# Fitting a minibinder to a bacterial DUF1697 protein

A surface that mixes lysines, small polar groups and exposed backbone with a few hydrophobic side chains is awkward to bind. A partner has to cover the greasy spots while compensating the polar groups for the water they lose. This site on a bacterial DUF1697 domain-containing protein posed that problem to a 74-residue helical minibinder.

Target sequence: MSRYISILRGINVSGQKKIVMKELKSLYESLGFENVVTYIQSGNVIFDSVIENVENIQRTIADAIKTKYDFEVPVDVRTSNQFKQVLACLPFDEVNLEADGTKMLVTFLTQQPQNDAFDSLMEYVNEPEKLVLGDKCIYLHCPNGYGKTKLSNVFIEKKLNVLATTRNLKSVNKLCELAN

Starting binder: DEELEDELEDLIDNYGFDEEYRALSRSERRRLFREFREFRRFRRRLAKEDDLTPEEALSRDVFELFFLDFLSDL

All structures and binding outcomes here were estimated by computation, and none was measured. A script chose the binder mutations and applied each set to the template, meaning the best design so far.

## Glutamate in place of Arg44 and Asp61

Neither Arg44, on binder helix 3, nor Asp61, on helix 4, had a steady target contact. Together, the mutations were predicted to improve binding, and this design became the template.

Glu61 hydrogen-bonded to target Asn153, touched Thr166 and formed a salt bridge with Arg167, while binder Glu44 found no partner. Glutamate's extra reach at 61 is a plausible explanation, although neither mutation was tested alone.

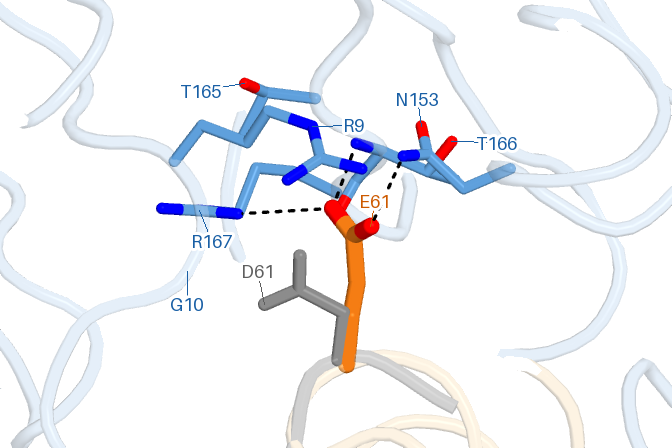
Glutamate (orange) in place of Asp61 (gray), with target residues including Asn153, Thr166 and Arg167 in blue. Dashes in these pictures mark polar contacts in a single prediction; the description keeps to bonds found in a majority of the models.

## Phenylalanine in place of Tyr15, glutamine of Arg60, tryptophan of Phe66, glutamate of Leu68

Tyr15, on helix 1, lay along the target's Asn12–Ser14 loop, hydrogen-bonding to Ser14. On helix 4, Arg60 touched target Val13 and Gln41, Phe66 met Gly147, and Leu68 grazed Thr102 and Asn168. Predicted binding improved, and all four mutations were carried forward.

Glu68 gained a hydrogen bond to target Asn168. Gln60 and Trp66 kept target Val13 and Gly147 respectively, while Phe15 only skimmed the loop. The new bond may have helped, as may a more negative charge facing a lysine-rich site.

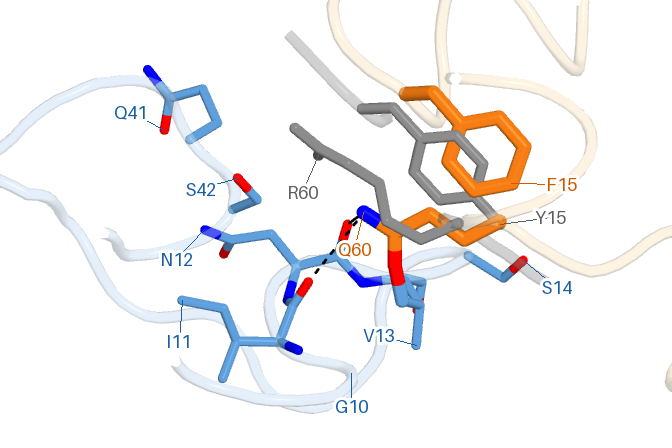
Glutamine in place of Arg60 and phenylalanine in place of Tyr15, with target Asn12, Val13, Ser14 and Gln41.

## Asparagine in place of Glu68, tryptophan of Asp73

Both acids sat on helix 4, Glu68 bonding to target Asn168 and Asp73 pairing with Lys103. This design fell far below the template in predicted binding.

Asn68 merely brushed target Thr102, and Trp73 rested against Lys103 with no charge to offer. Losing two polar links at once probably explained the drop.

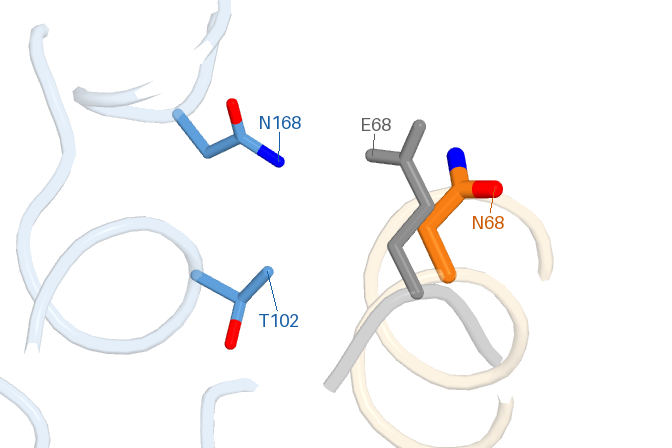
Asparagine in place of Glu68, with target Thr102 and Asn168.

## Glutamate in place of Asp13, valine of Leu46, alanine of Glu55, isoleucine of Leu58

Of these binder residues, only Leu46 on helix 3 had a steady partner, target Lys150. The mutations left predicted binding about where it was, and the template stayed.

Val46 lost that contact, Glu13 made none, and the binder's loop residues Ala55 and Ile58 grazed target Ser14. These positions seemed peripheral.

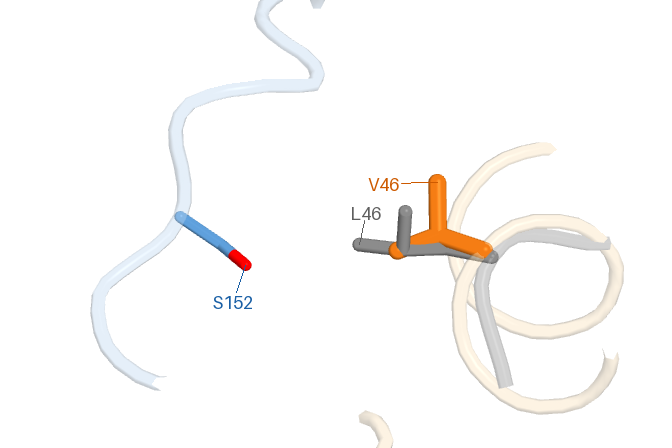
Valine in place of Leu46, with target Ser152 and the old binder overlaid on the new pose.

## Histidine in place of Trp66 and Glu68

Trp66 lay against target Gly147, and Glu68 bonded to Asn168. The two histidines were predicted to impair binding severely.

His66 still reached target Gly147, but His68 lost the hydrogen bond, and binder Glu49 lost its salt bridge to target Lys150. The contacts pointed more toward position 68 than 66, without isolating it.

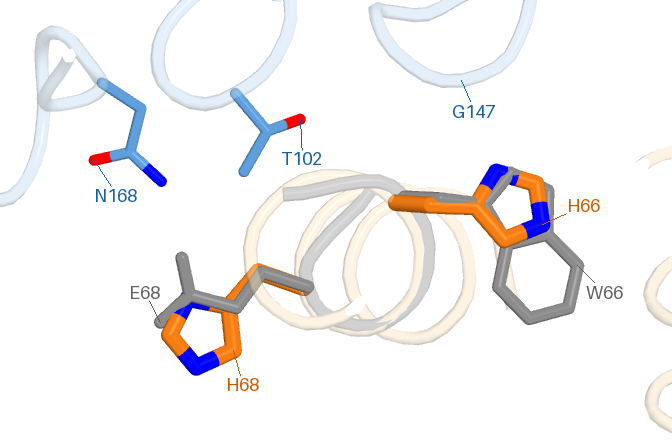
Histidine in place of Glu68 and Trp66, with target Thr102, Gly147 and Asn168.

## Glutamine in place of Phe42, leucine of Glu49, valine of Gln60 and Glu68

On helix 3, Phe42 touched target Lys148 and Glu49 paired with Lys150. Gln60 and Glu68 engaged target Val13 and Asn168. Modelled binding was greatly impaired.

Val60 kept its contact, but Gln42 and Val68 made only glancing ones, and Leu49 had no steady partner. Removing a salt bridge, a hydrogen bond and aromatic packing together was probably too costly.

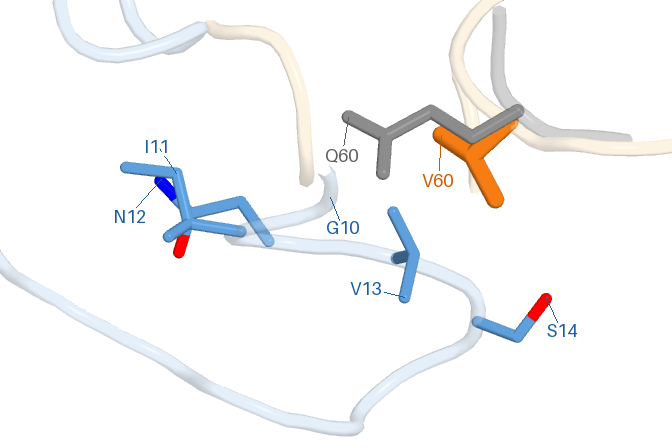
Valine in place of Gln60, with target residues Gly10 through Ser14.

## Valine in place of Asp50 and Glu61

Asp50, on helix 3, touched target Phe155, and in this template Glu61 hydrogen-bonded to target Tyr146 and Asn153. The design roughly matched the template in predicted binding and was not kept.

Val50 nestled against target Lys150 and Phe155, while Val61 lost the hydrogen bonds. Either those bonds were dispensable or the added packing offset their loss.

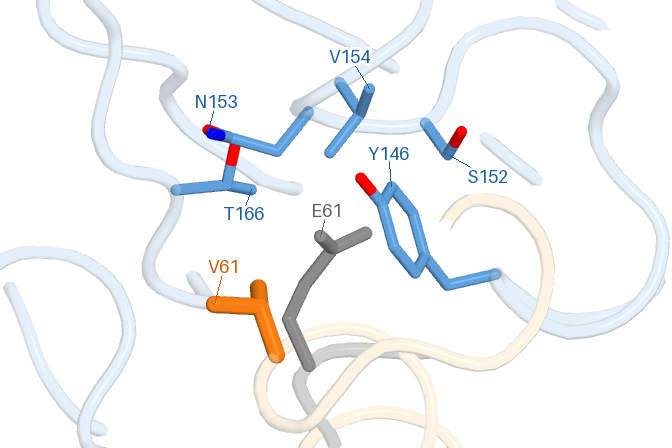
Valine in place of Glu61, with target Tyr146, Asn153 and Thr166.

## Leucine in place of Asp51, asparagine of Glu61

Asp51, in a binder loop, grazed target Lys158, while Glu61 held Tyr146 and Asn153. Placed in the template, these mutations left computed binding essentially unchanged and were not retained.

Leu51 reached target Phe155, and Asn61 hydrogen-bonded to the backbone of Thr166. A charge at 61 again appeared optional, at least alongside new hydrophobic contact.

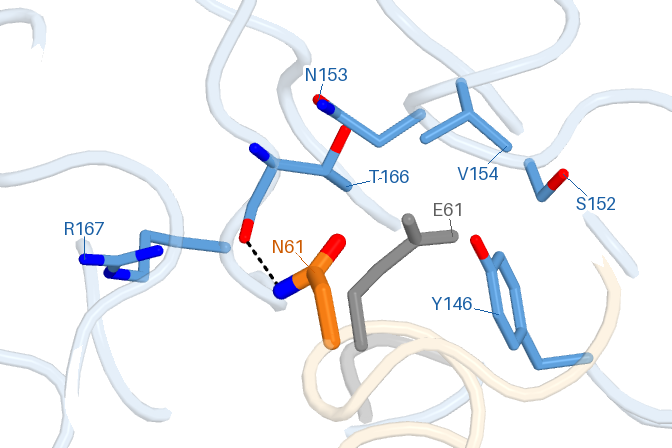
Asparagine in place of Glu61, with target Tyr146, Asn153, Thr166 and Arg167.

## Leucine in place of Phe15, Phe42 and Glu56, valine of Leu65

Leu65, on helix 4, sat among target Leu105, Tyr146, Thr166 and Asn168. Phe15 skimmed the target's Ser14 loop, Phe42 touched Lys148, and Glu56 met Val154 and paired with Lys158. The mutations sharply weakened modelled binding.

Val65 no longer reached target Thr166, and Leu56 lost the salt bridge. Leu42 kept its contact, and Leu15 remained marginal. An underfilled pocket and the missing charge pair could both have contributed.

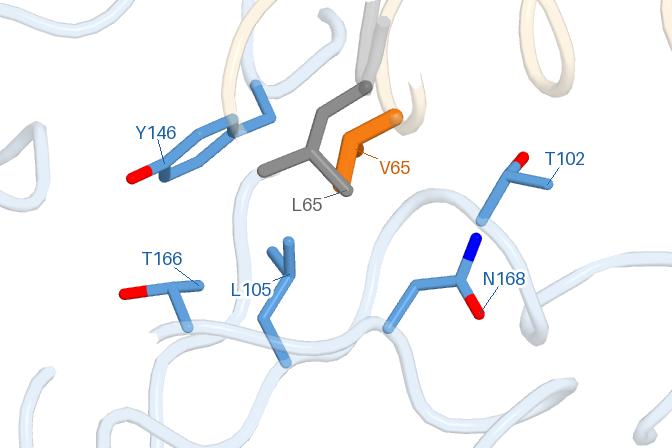
Valine in place of Leu65, with target Leu105, Tyr146, Thr166 and Asn168.

## Leucine in place of Asp50, tyrosine of Gln60, phenylalanine of Trp66, methionine of Glu68

The outgoing residues contacted target Phe155, Val13, Gly147 and Asn168, respectively. Predicted binding was roughly preserved, and the template stood.

Met68 lost the hydrogen bond and Phe66 had no steady contact. However, Leu50 spread across target Tyr124, Lys150 and Phe155, and Tyr60 hydrogen-bonded to target Ser14. Glu68 was therefore replaceable in this setting, perhaps because those gains compensated.

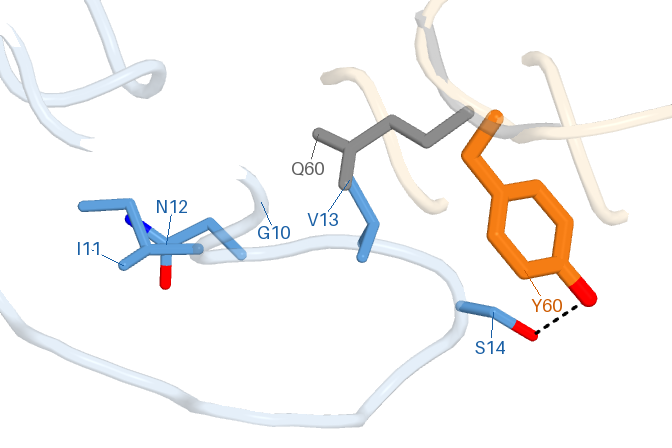
Tyrosine in place of Gln60, with target residues including Val13 and Ser14.

## Isoleucine in place of Leu65, glutamate of Asp69

Leu65 occupied its pocket, and Asp69, one helical turn along, hydrogen-bonded to target Thr102 and paired with Lys103. In predicted binding, this design badly underperformed the template.

Ile65 lost target Asn168, while Glu69 kept the salt bridge but not the hydrogen bond. Both mutations conserved chemical character, which suggests that this patch was sensitive to branching, length or both.

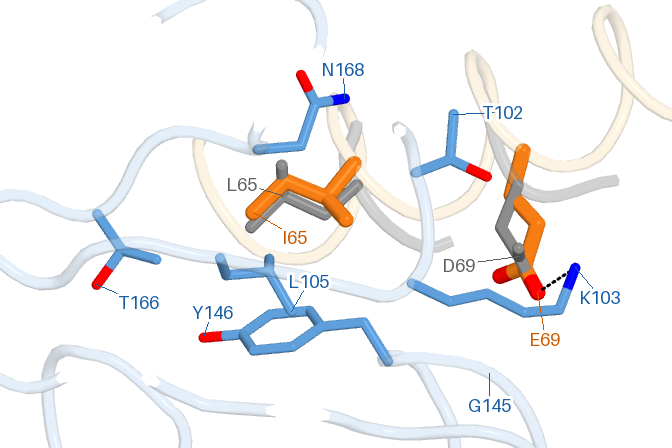
Isoleucine in place of Leu65 and glutamate in place of Asp69, with target Thr102, Lys103, Leu105 and Tyr146.

## Serine in place of Arg43, tyrosine of Val62

Arg43, on helix 3, hydrogen-bonded to the target backbone at Gly147 and Thr149. Val62, on helix 4, touched target Tyr146. The pair shifted predicted binding unfavorably.

Ser43 made no steady contact, whereas Tyr62 touched target Tyr146 and Ser152 and bonded to the Thr149 backbone. Those gains may not have repaid the loss of arginine's long reach, or the ring may have been too bulky.

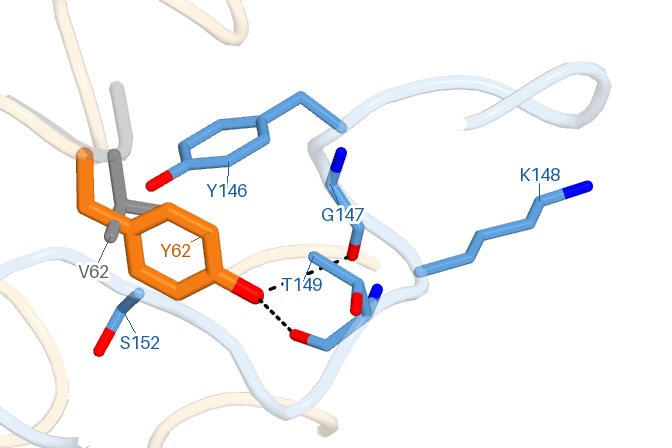
Tyrosine in place of Val62, with target Tyr146, Thr149 and Ser152.

## Arginine in place of Leu65, tyrosine of Ser72

Leu65 lay against target Leu105 and Tyr146, and Ser72, late in helix 4, touched Thr102. These mutations were predicted to impair binding by a wide margin.

Arg65 bonded to the target's Thr166 backbone but brought its positive charge close to Arg167. Tyr72 gained contacts around target Glu98 and Lys170. Repulsion and the cost of burying a charge plausibly outweighed the additions.

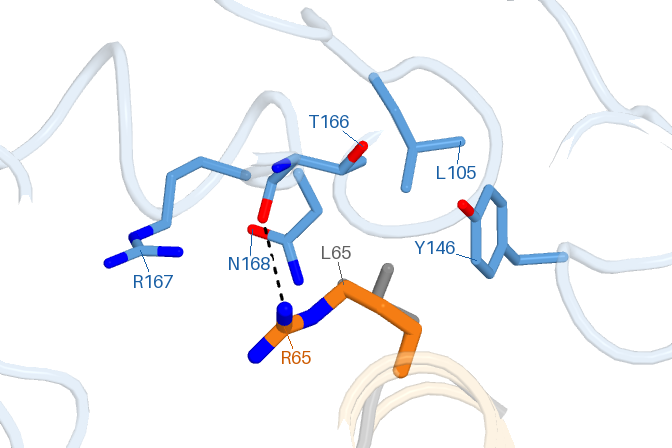
Arginine in place of Leu65, with target Leu105, Tyr146, Thr166 and Arg167.

## Phenylalanine in place of Leu11 and Trp66, leucine of Phe17, aspartate of Glu61

Binder Leu11 and Phe17, on helices 1 and 2, had no steady partners. Glu61 engaged target Tyr146 and Asn153, and Trp66 covered Gly147. Computed binding was impaired.

Asp61 kept only target Asn153, Phe11 grazed target Ser14, and Phe66 and Leu17 made no steady contact. Aspartate's shorter reach fitted the first design's result, but valine and asparagine had been tolerated here, so length alone could not explain it.

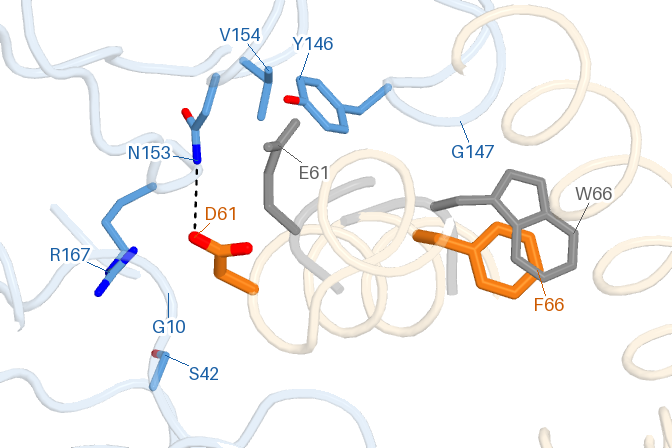
Aspartate in place of Glu61 and phenylalanine in place of Trp66, with target Tyr146, Gly147 and Asn153.

## Lysine in place of Asn14, valine of Leu46

Binder Asn14, on helix 1, touched target Ser14, and Leu46 leaned on target Lys150. This design outperformed the template in predicted binding and replaced it.

Lys14 kept the same partner. Val46 drew back from target Lys150, which gained a salt bridge to binder Asp50, and Phe42 added target Gly147 and Thr149. Val46 had appeared earlier without benefit, hinting at Lys14 or the combination, although lysine's own contacts did not explain the gain.

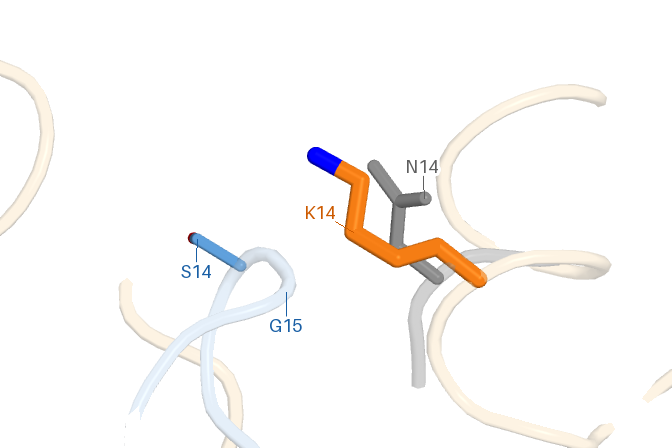
Lysine in place of binder Asn14, with target Ser14 and Gly15.

## What this target wants from a binder

That last design was the best overall, with predicted binding far better than the start. It carried Lys14, Phe15, Glu44, Val46, Gln60, Glu61, Trp66 and Glu68.

Final binder: DEELEDELEDLIDKFGFDEEYRALSRSERRRLFREFREFRRFRERVAKEDDLTPEEALSQEVFELWFEDFLSDL

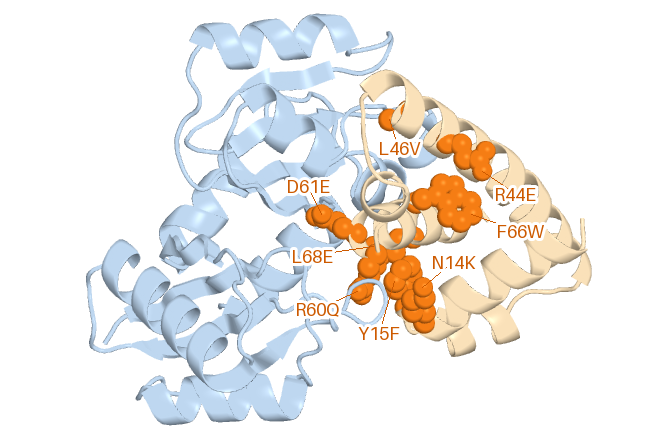
The final complex, with the target pale blue, the binder pale orange and side chains that differ from the start as orange spheres.

The predictions favor an interface built on helix 4, with leucine at 65 against target Leu105 and Tyr146. Around it, they favor acids: Asp69 and Asp73 toward target Lys103, Glu68 toward Asn168, and the more replaceable Glu61 near Asn153 and Arg167. On helix 3, they favor aromatic Phe39 and Phe42 and the long hydrogen-bond donor Arg43 along target Gly147–Thr149. Nearby, Glu49 and Glu56 suit target Lys150 and Lys158, while binder position 50 accepts an acid or a hydrophobic side chain.

They disfavor valine, isoleucine or arginine at 65, aspartate at 61, and removing polar links without adding contact elsewhere. Because every design combined mutations, these preferences remain inferences, the most consistent being to keep Leu65.